# A nanobody against an RlmF-related methyltransferase

The starting design was a 117-residue nanobody seated against the strands of an RlmF-related methyltransferase from Vibrio, and reaching onto a neighbouring loop and helix. All structures and changes in binding described here were computed, not measured.

Target sequence: GGQKSELWCPGGEAAFIMKMARESQLFATQVLWFTTLISKKDNIDMVRSELGKLRAKQVEVVEMSQGQKVSRFLAWSFMDDEQRQEWIAL

Starting nanobody: EVQLVESGGGLVQPGGSLTLSCAASGFTGIIAFMAWYRQAPGKKRELVAYILLSGITEYMKSVKGRFTISRDNAKNSVYLQMNSLRAEDTAVYYCAAQPVGDFGFYWGQGTLVTVSS

This is the structural model for those sequences.
């Protein structure tokens, strides 16, 4: 279900998101929020756990219903609120 | 082709209000992040406010409490309600949008807001 990214990797959704999470740490102070879609509920806990190990400071998961399709929006940031305000002020 | 079209700019007196609108079209995926930036003559472009698909918002400190960002996901549109406008708010305001899973922004052409008595 749902629109598949042109960036689908071998190993499906889980592998794609885990790779994105690990790579995102390299840009922790340059990017306010990293985002992706998750179609499989079982992948949420795995990705949250990995983001915790990578020391993400905020992780947001929101269920989205668009028509008959359900997907989940995942966003994470390596900054807390104060750090994002400092970034915005630059 | 991706397009962001701003509207609602104009001349307003200090203390007045304006609503900026931006309609996004041509995106093949979901827009994760929508934002308003502004650039005054001789200054760097600065982030005014952003809103995530989840509803999370952030504002630059000088506009917090005066400006409100909102979005309509069905229309792929973002709005900036600007109240209690001041001369220092004079700038070209740009709409920006970032698709889910991307780092970069698509930008509109800008709309001029002039706050002058």
């Amino acid at each position: 279900g749902g629109q598949k990214s042109e960036l689908w990797c071998p190993g499906g959704e889980a592998a794609f998101i885990m790779k994105m999470a690990r790579e995102s740490q390299l840009f922790a102070t340059q990017v306010l929020w990293f985002t992706t879609l998750i179609s499989k509920k079982d992948n949420i806990d795995m990705v949250r756990s990995e983001l915790g190990k990578l020391r993400a400071k905020q992780v947001e998961v929101v269920e989205m219903s668009q028509g008959q399709k359900v997907s989940r929006f995942l966003a994470w940031s390596f900054m807390d609120d104060e750090q994002r305000q400092e970034w915005i002020a630059l | 082709e991706v397009q962001l079209v701003e509207s609602g700019g104009g001349l307003v007196q200090p203390g007045g209000s304006l609503t900026l609108s931006c309609a996004a079209s041509g995106f093949t995926g979901i827009i994760a992040f929508m934002a308003w930036y502004r650039q005054a003559p001789g200054k760097k472009r600065e982030l005014v406010a952003y809103i995530l698909l989840s509803g999370i918002t952030e504002y630059m400190k000088s506009v917090k409490g005066r400006f409100t960002i909102s979005r309509d996901n069905a229309k792929n549109s973002v709005y900036l309600q600007m109240n209690s406008l001041r001369a220092e708010d004079t700038a070209v305001y740009y709409c920006a949008a970032q698709p889910v899973g991307d780092f970069g922004f698509y930008w509109g052409q800008g709309t001029l807001v002039t706050v002058s008595s």

Numbering runs sequentially along each chain and follows no antibody scheme.

In CDR1, the binder's Ile30 rested on target Leu37, its Ala32 on Thr35 and Phe73, and its Phe33 on Leu32. CDR2 covered target Trp33, Met64 and Phe73, and extended to the helix bearing Arg84, Gln85 and Ile88. CDR3 lay along the target strand from Phe34 to Leu37, where binder Gly101 and target Thr35 shared a backbone hydrogen bond.

Each round tested one mutation in the parent sequence, meaning the best design up to that point.

## CDR1 and CDR2 on the target's strands and loop

Round 1 changed the binder by Ala32Leu, enlarging a methyl group that touched target Thr35 and Phe73. What followed was a large predicted impairment of binding. The variant could not be placed reliably on the target. Leucine probably needed more room than this position offered, and alanine stayed.

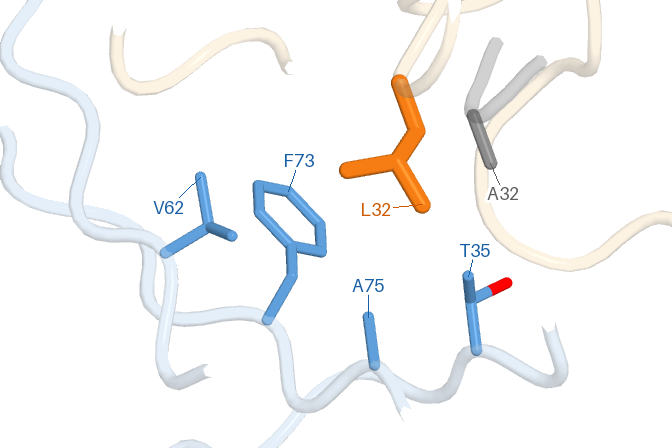
Ala32Leu near target Thr35, Val62, Phe73 and Ala75, with the old side chain gray, the new one orange and target residues blue. Throughout, dashed lines are the polar contacts of just the one model drawn; some don't hold up in repeat predictions, and the text doesn't count them.

Round 2 took up binder Tyr50, which lay against target Leu32, Trp33 and Ile88 and hydrogen-bonded to Trp33. In mutant Tyr50Met, modelled binding was preserved. Methionine kept only the packing on Trp33. Elsewhere some contacts lapsed, while binder Tyr37 reached target Trp87 and binder Gln98 bonded to the Trp33 backbone. These gains may have offset the losses, and the parent sequence stood.

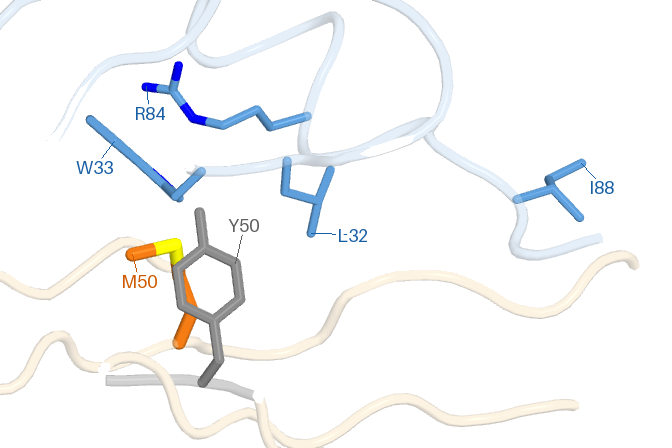
Tyr50Met with target Leu32, Trp33, Arg84 and Ile88.

Round 3 tried Leu53Asp, at a leucine resting on target Met64 and Phe73. Binding dropped steeply, per the model, and no dependable complex emerged. Aspartate is shorter and charged, so it probably lost the hydrophobic packing and faced a surface that could not replace its surrounding water. Leucine was retained.

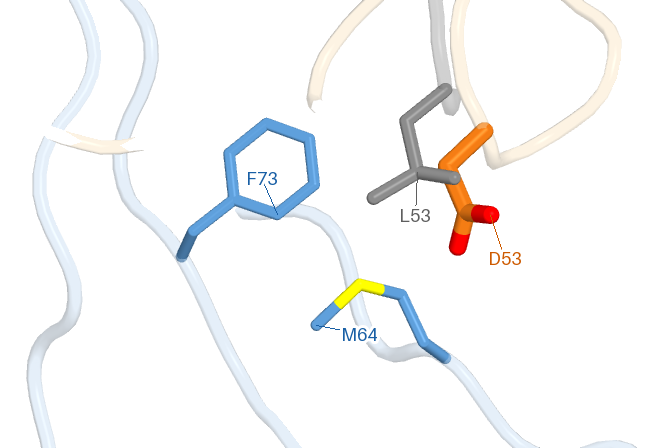
Leu53Asp beside target Met64 and Phe73.

In round 4, Ala32Gly removed the methyl group lying against target Thr35 and Phe73. It was predicted to strengthen binding greatly and entered the parent sequence. Glycine only grazed those residues, but the surrounding interface shifted. Binder Leu52 gained target Phe73, binder Phe103 gained Glu23, and binder Gln98 bonded to the Trp33 backbone. Meanwhile the binder's Ile56 left Trp33, and its Val100 left Leu37 and Phe73. Less bulk, or glycine's freer backbone, may have let the loops settle more comfortably.

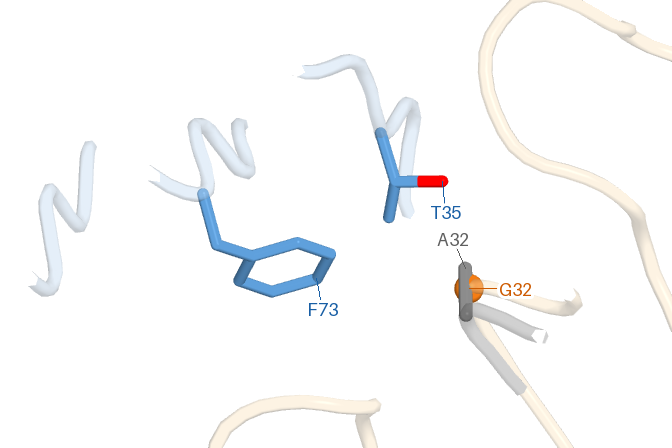
Ala32Gly beside target Thr35 and Phe73.

## Near the start of the target chain

Round 5 made Thr28Ser in CDR1, where threonine brushed target Gln3 and Lys4. Relative to the parent sequence, it seemed to leave modelled complex formation unaffected. Serine found no lasting partner, suggesting that threonine's light touch had contributed little. It was not adopted.

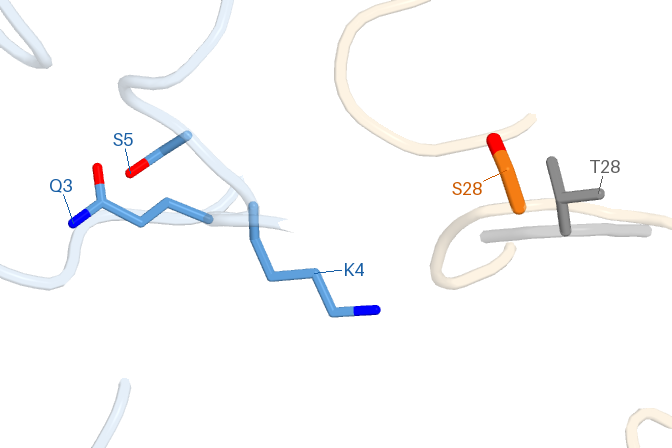
Thr28Ser near target Gln3, Lys4 and Ser5.

Round 6 changed the binder by Thr28Gln, putting a longer polar side chain where threonine skimmed target Gln3 and Lys4. The computed result was no net effect on binding. Despite its reach, glutamine made no persistent contact and presumably remained in solvent. Threonine stayed.

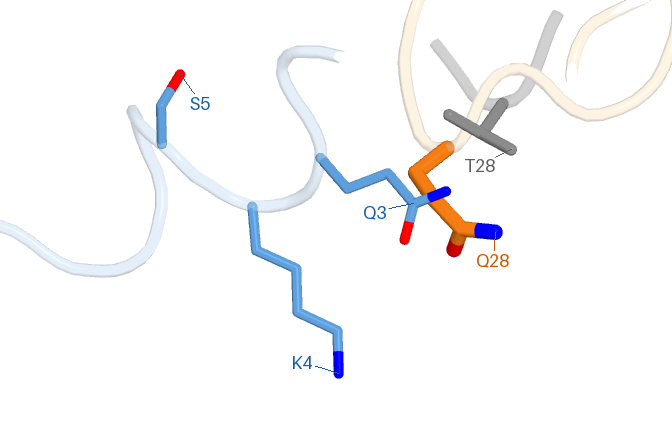
Thr28Gln near target Gln3, Lys4 and Ser5.

Round 7 moved to Gly104 in CDR3, which had no regular contact with the target. In mutant Gly104Leu, predicted binding was about the same. Leucine did not engage the target either and was not kept. Added hydrophobic surface generally helps only when it has something to lie against.

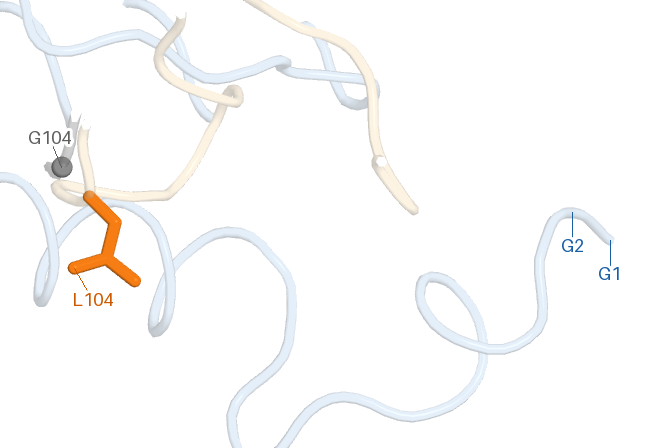
Gly104Leu with target Gly1 and Gly2.

## CDR2 around target Trp33

Round 8 tried Leu52Glu, at a leucine that now touched both Trp33 and Phe73 of the target. Modelled binding fell sharply, and the variant had no well-defined placement. The likely cause was the cost of burying a carboxylate against aromatic rings, which suit a hydrocarbon side chain much better. The parent sequence was unchanged.

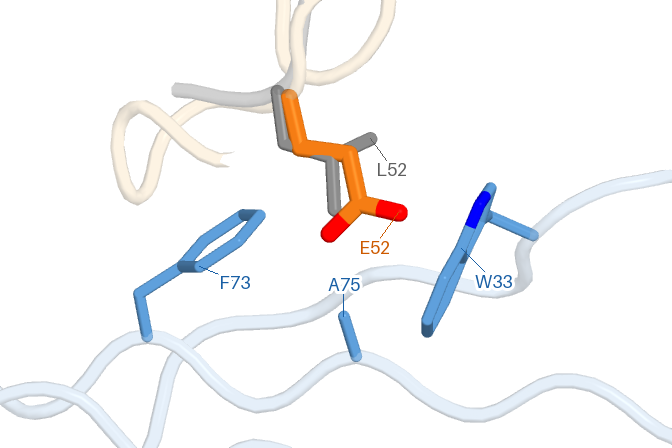
Leu52Glu laid onto the parent's pose, with target Trp33, Phe73 and Ala75.

In round 9, Tyr50Arg replaced a ring that leaned on target Trp33 and hydrogen-bonded to it. It was predicted to weaken binding severely and was set aside, with no trustworthy arrangement to inspect. Because methionine had been tolerated in the earlier parent, losing the hydrogen bond seemed an insufficient explanation. A long, charged group probably fitted poorly here, perhaps also because target Arg84 lay nearby.

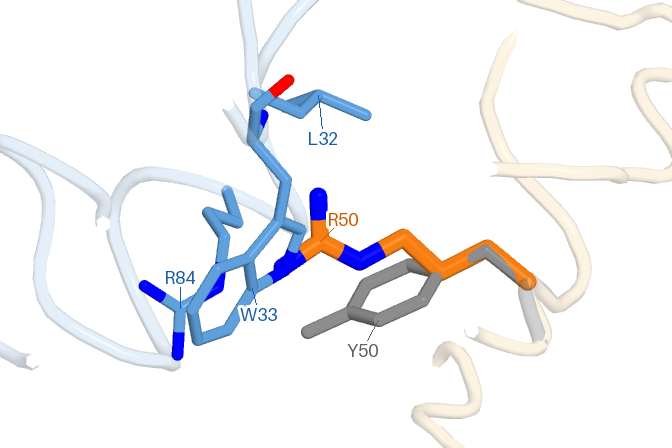
Tyr50Arg laid onto the parent's pose, with target Leu32, Trp33 and Arg84.

## The CDR1 and CDR3 side

Round 10 made Thr28Asn, again at the threonine in glancing contact with target Gln3 and Lys4. Compared with the parent sequence, predicted complex formation appeared unaltered, so threonine remained. Like serine and glutamine, asparagine held no stable contact, which suggested that the target was indifferent among these polar residues.

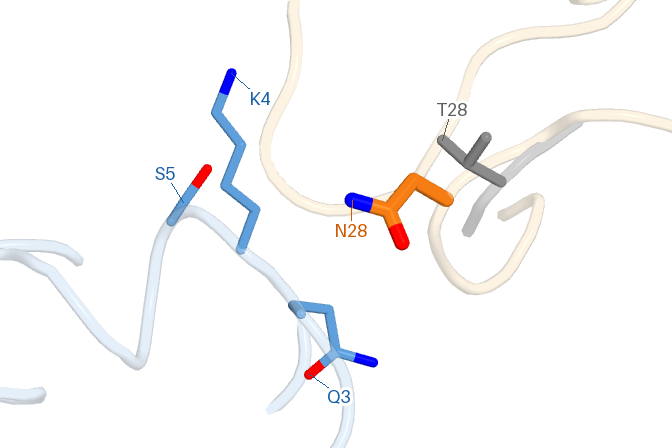
Thr28Asn near target Gln3, Lys4 and Ser5.

Round 11 changed the binder by Gly32Val, where glycine just reached target Thr35 and Phe73. A large loss of predicted binding followed, and the complex could not be modelled with confidence. Valine branches right beside the backbone and probably crowded the site, much as leucine seemed to. Glycine was kept.

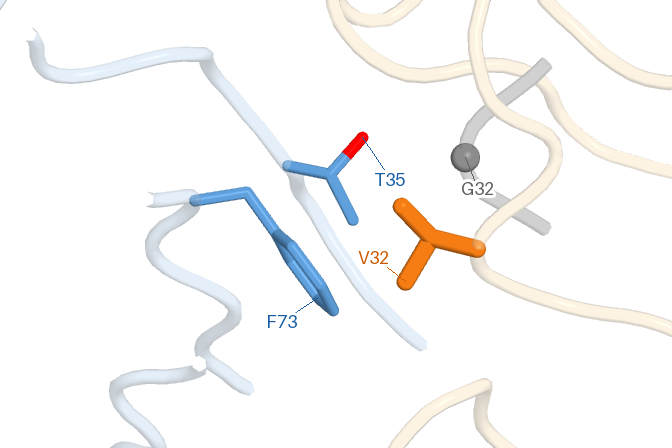
Gly32Val beside target Thr35 and Phe73.

Round 12 concerned Val100 in CDR3, which sat on target Thr35 and Thr36. In mutant Val100Glu, computed binding was maintained. Glutamate lay against target Thr36 and Leu37, hydrogen-bonding to Thr36 and the Leu37 backbone, while framework Leu47 picked up target Leu32. The new bonds may have roughly repaid the cost of stripping water from the charge. The parent sequence kept valine.

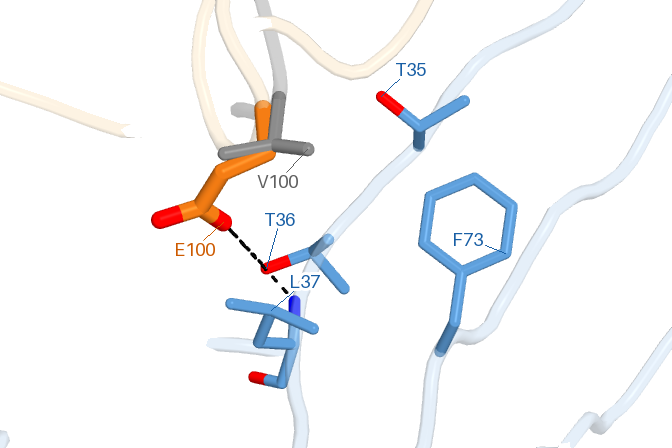
Val100Glu with target Thr35, Thr36, Leu37 and Phe73.

## Binder position 56 and the middle of CDR1

Round 13 tried Ile56Arg, at an isoleucine that abutted target Glu60. Binding rose, per the model, and arginine joined Gly32 in the parent sequence. It lay along target Trp33 and formed salt bridges with Glu60 and Asp81, although it also approached the like charge of target Arg84. Its hydrocarbon stem suited the ring and its positive tip suited the acids, which apparently outweighed that repulsion.

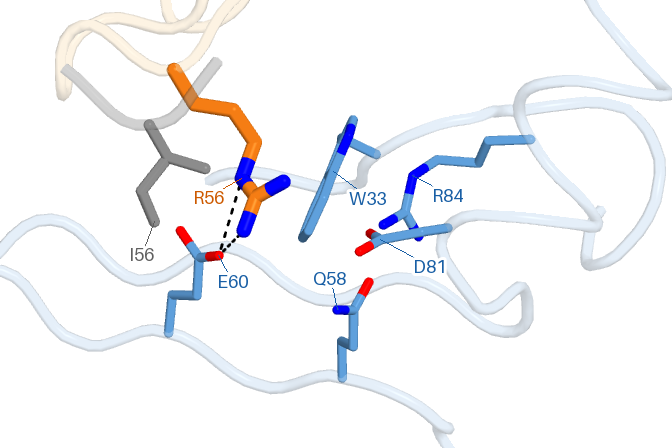
Ile56Arg among target Trp33, Gln58, Glu60, Asp81 and Arg84.

In round 14, Gly32Ala put a methyl group back where glycine scarcely met target Thr35 and Phe73. It was predicted to weaken binding and was not carried forward. Alanine again pressed on both residues, but binder Leu52 lost Phe73 and binder Val100 lost Thr35. Binder Glu58 traded its hydrogen bond to target Gln85 for a salt bridge to Arg84. Even a methyl group seemed to make its own contacts at its neighbours' expense.

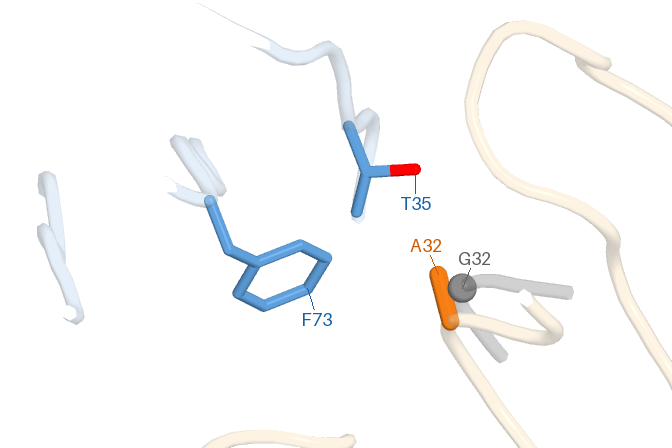
Gly32Ala beside target Thr35 and Phe73.

Round 15 made Arg56Ser, shortening the side chain that touched target Trp33 and paired with Glu60 and Asp81 near Arg84. Relative to the parent sequence, it seemed to disfavor complex formation in the model. Serine managed only a hydrogen bond to Glu60, and binder Leu47 lost target Ile88. A small neutral donor apparently could not replace arginine's reach and charge, so arginine stayed.

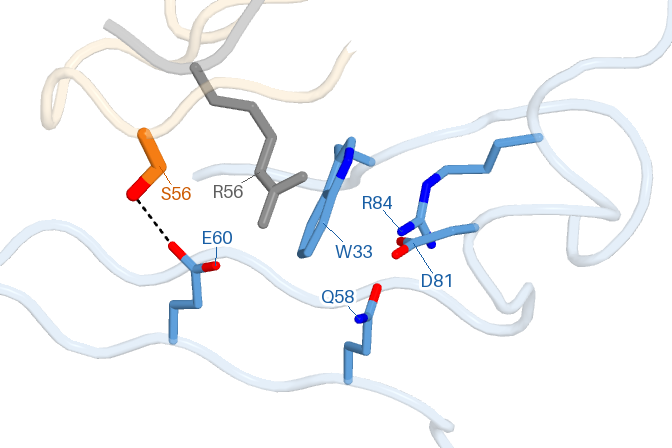
Arg56Ser among target Trp33, Gln58, Glu60, Asp81 and Arg84.

Round 16 changed the binder by Phe33Glu, replacing a ring that rested on target Leu32 and Trp33. What followed was a predicted enhancement of binding, and the mutation was kept. Glutamate made only faint contact with target Trp33, while binder Ile30 gained packing on target Leu37. These contacts did not clearly explain the gain, though removing the ring may have let CDR1 sit better.

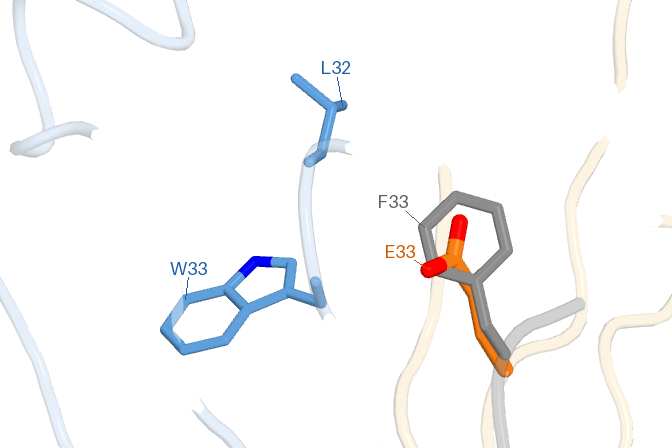
Phe33Glu beside target Leu32 and Trp33.

## The whole interface

The best design overall was Ala32Gly/Phe33Glu/Ile56Arg. It was predicted to bind far better than the start, and its interface was modelled with confidence.

Final nanobody: EVQLVESGGGLVQPGGSLTLSCAASGFTGIIGEMAWYRQAPGKKRELVAYILLSGRTEYMKSVKGRFTISRDNAKNSVYLQMNSLRAEDTAVYYCAAQPVGDFGFYWGQGTLVTVSS

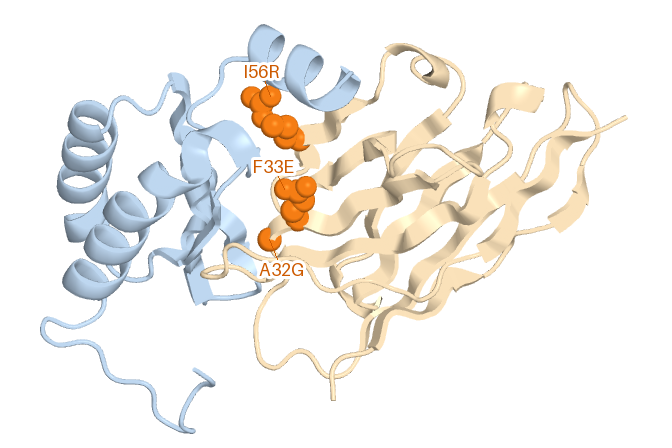
The final complex, with the target pale blue, the binder pale orange and the side chains that differ from the start as orange spheres.

The predictions favored a binder with a hydrophobic centre in CDR2: Leu52 and Leu53 over target Trp33, Met64 and Phe73, and tyrosine or methionine at position 50. Beside it they favored a long, positive side chain at binder position 56, reaching target Glu60 and Asp81. In CDR1 they preferred glycine at 32 and, for less clear reasons, glutamate over phenylalanine at 33.

Other modelled supports were never varied. Binder Glu58 paired with target Arg84 and Gln85, binder Gly101 bonded to the Thr35 backbone, and binder Phe103 nestled among target Met20, Glu23, Ser24, Phe27 and Phe34. The substitutions tried at binder positions 28, 100 and 104 made little difference. What the predictions argued against was added bulk at 32, serine in place of arginine at 56, and charge in the hydrophobic centre, whether arginine at 50 or an acid at 52 or 53.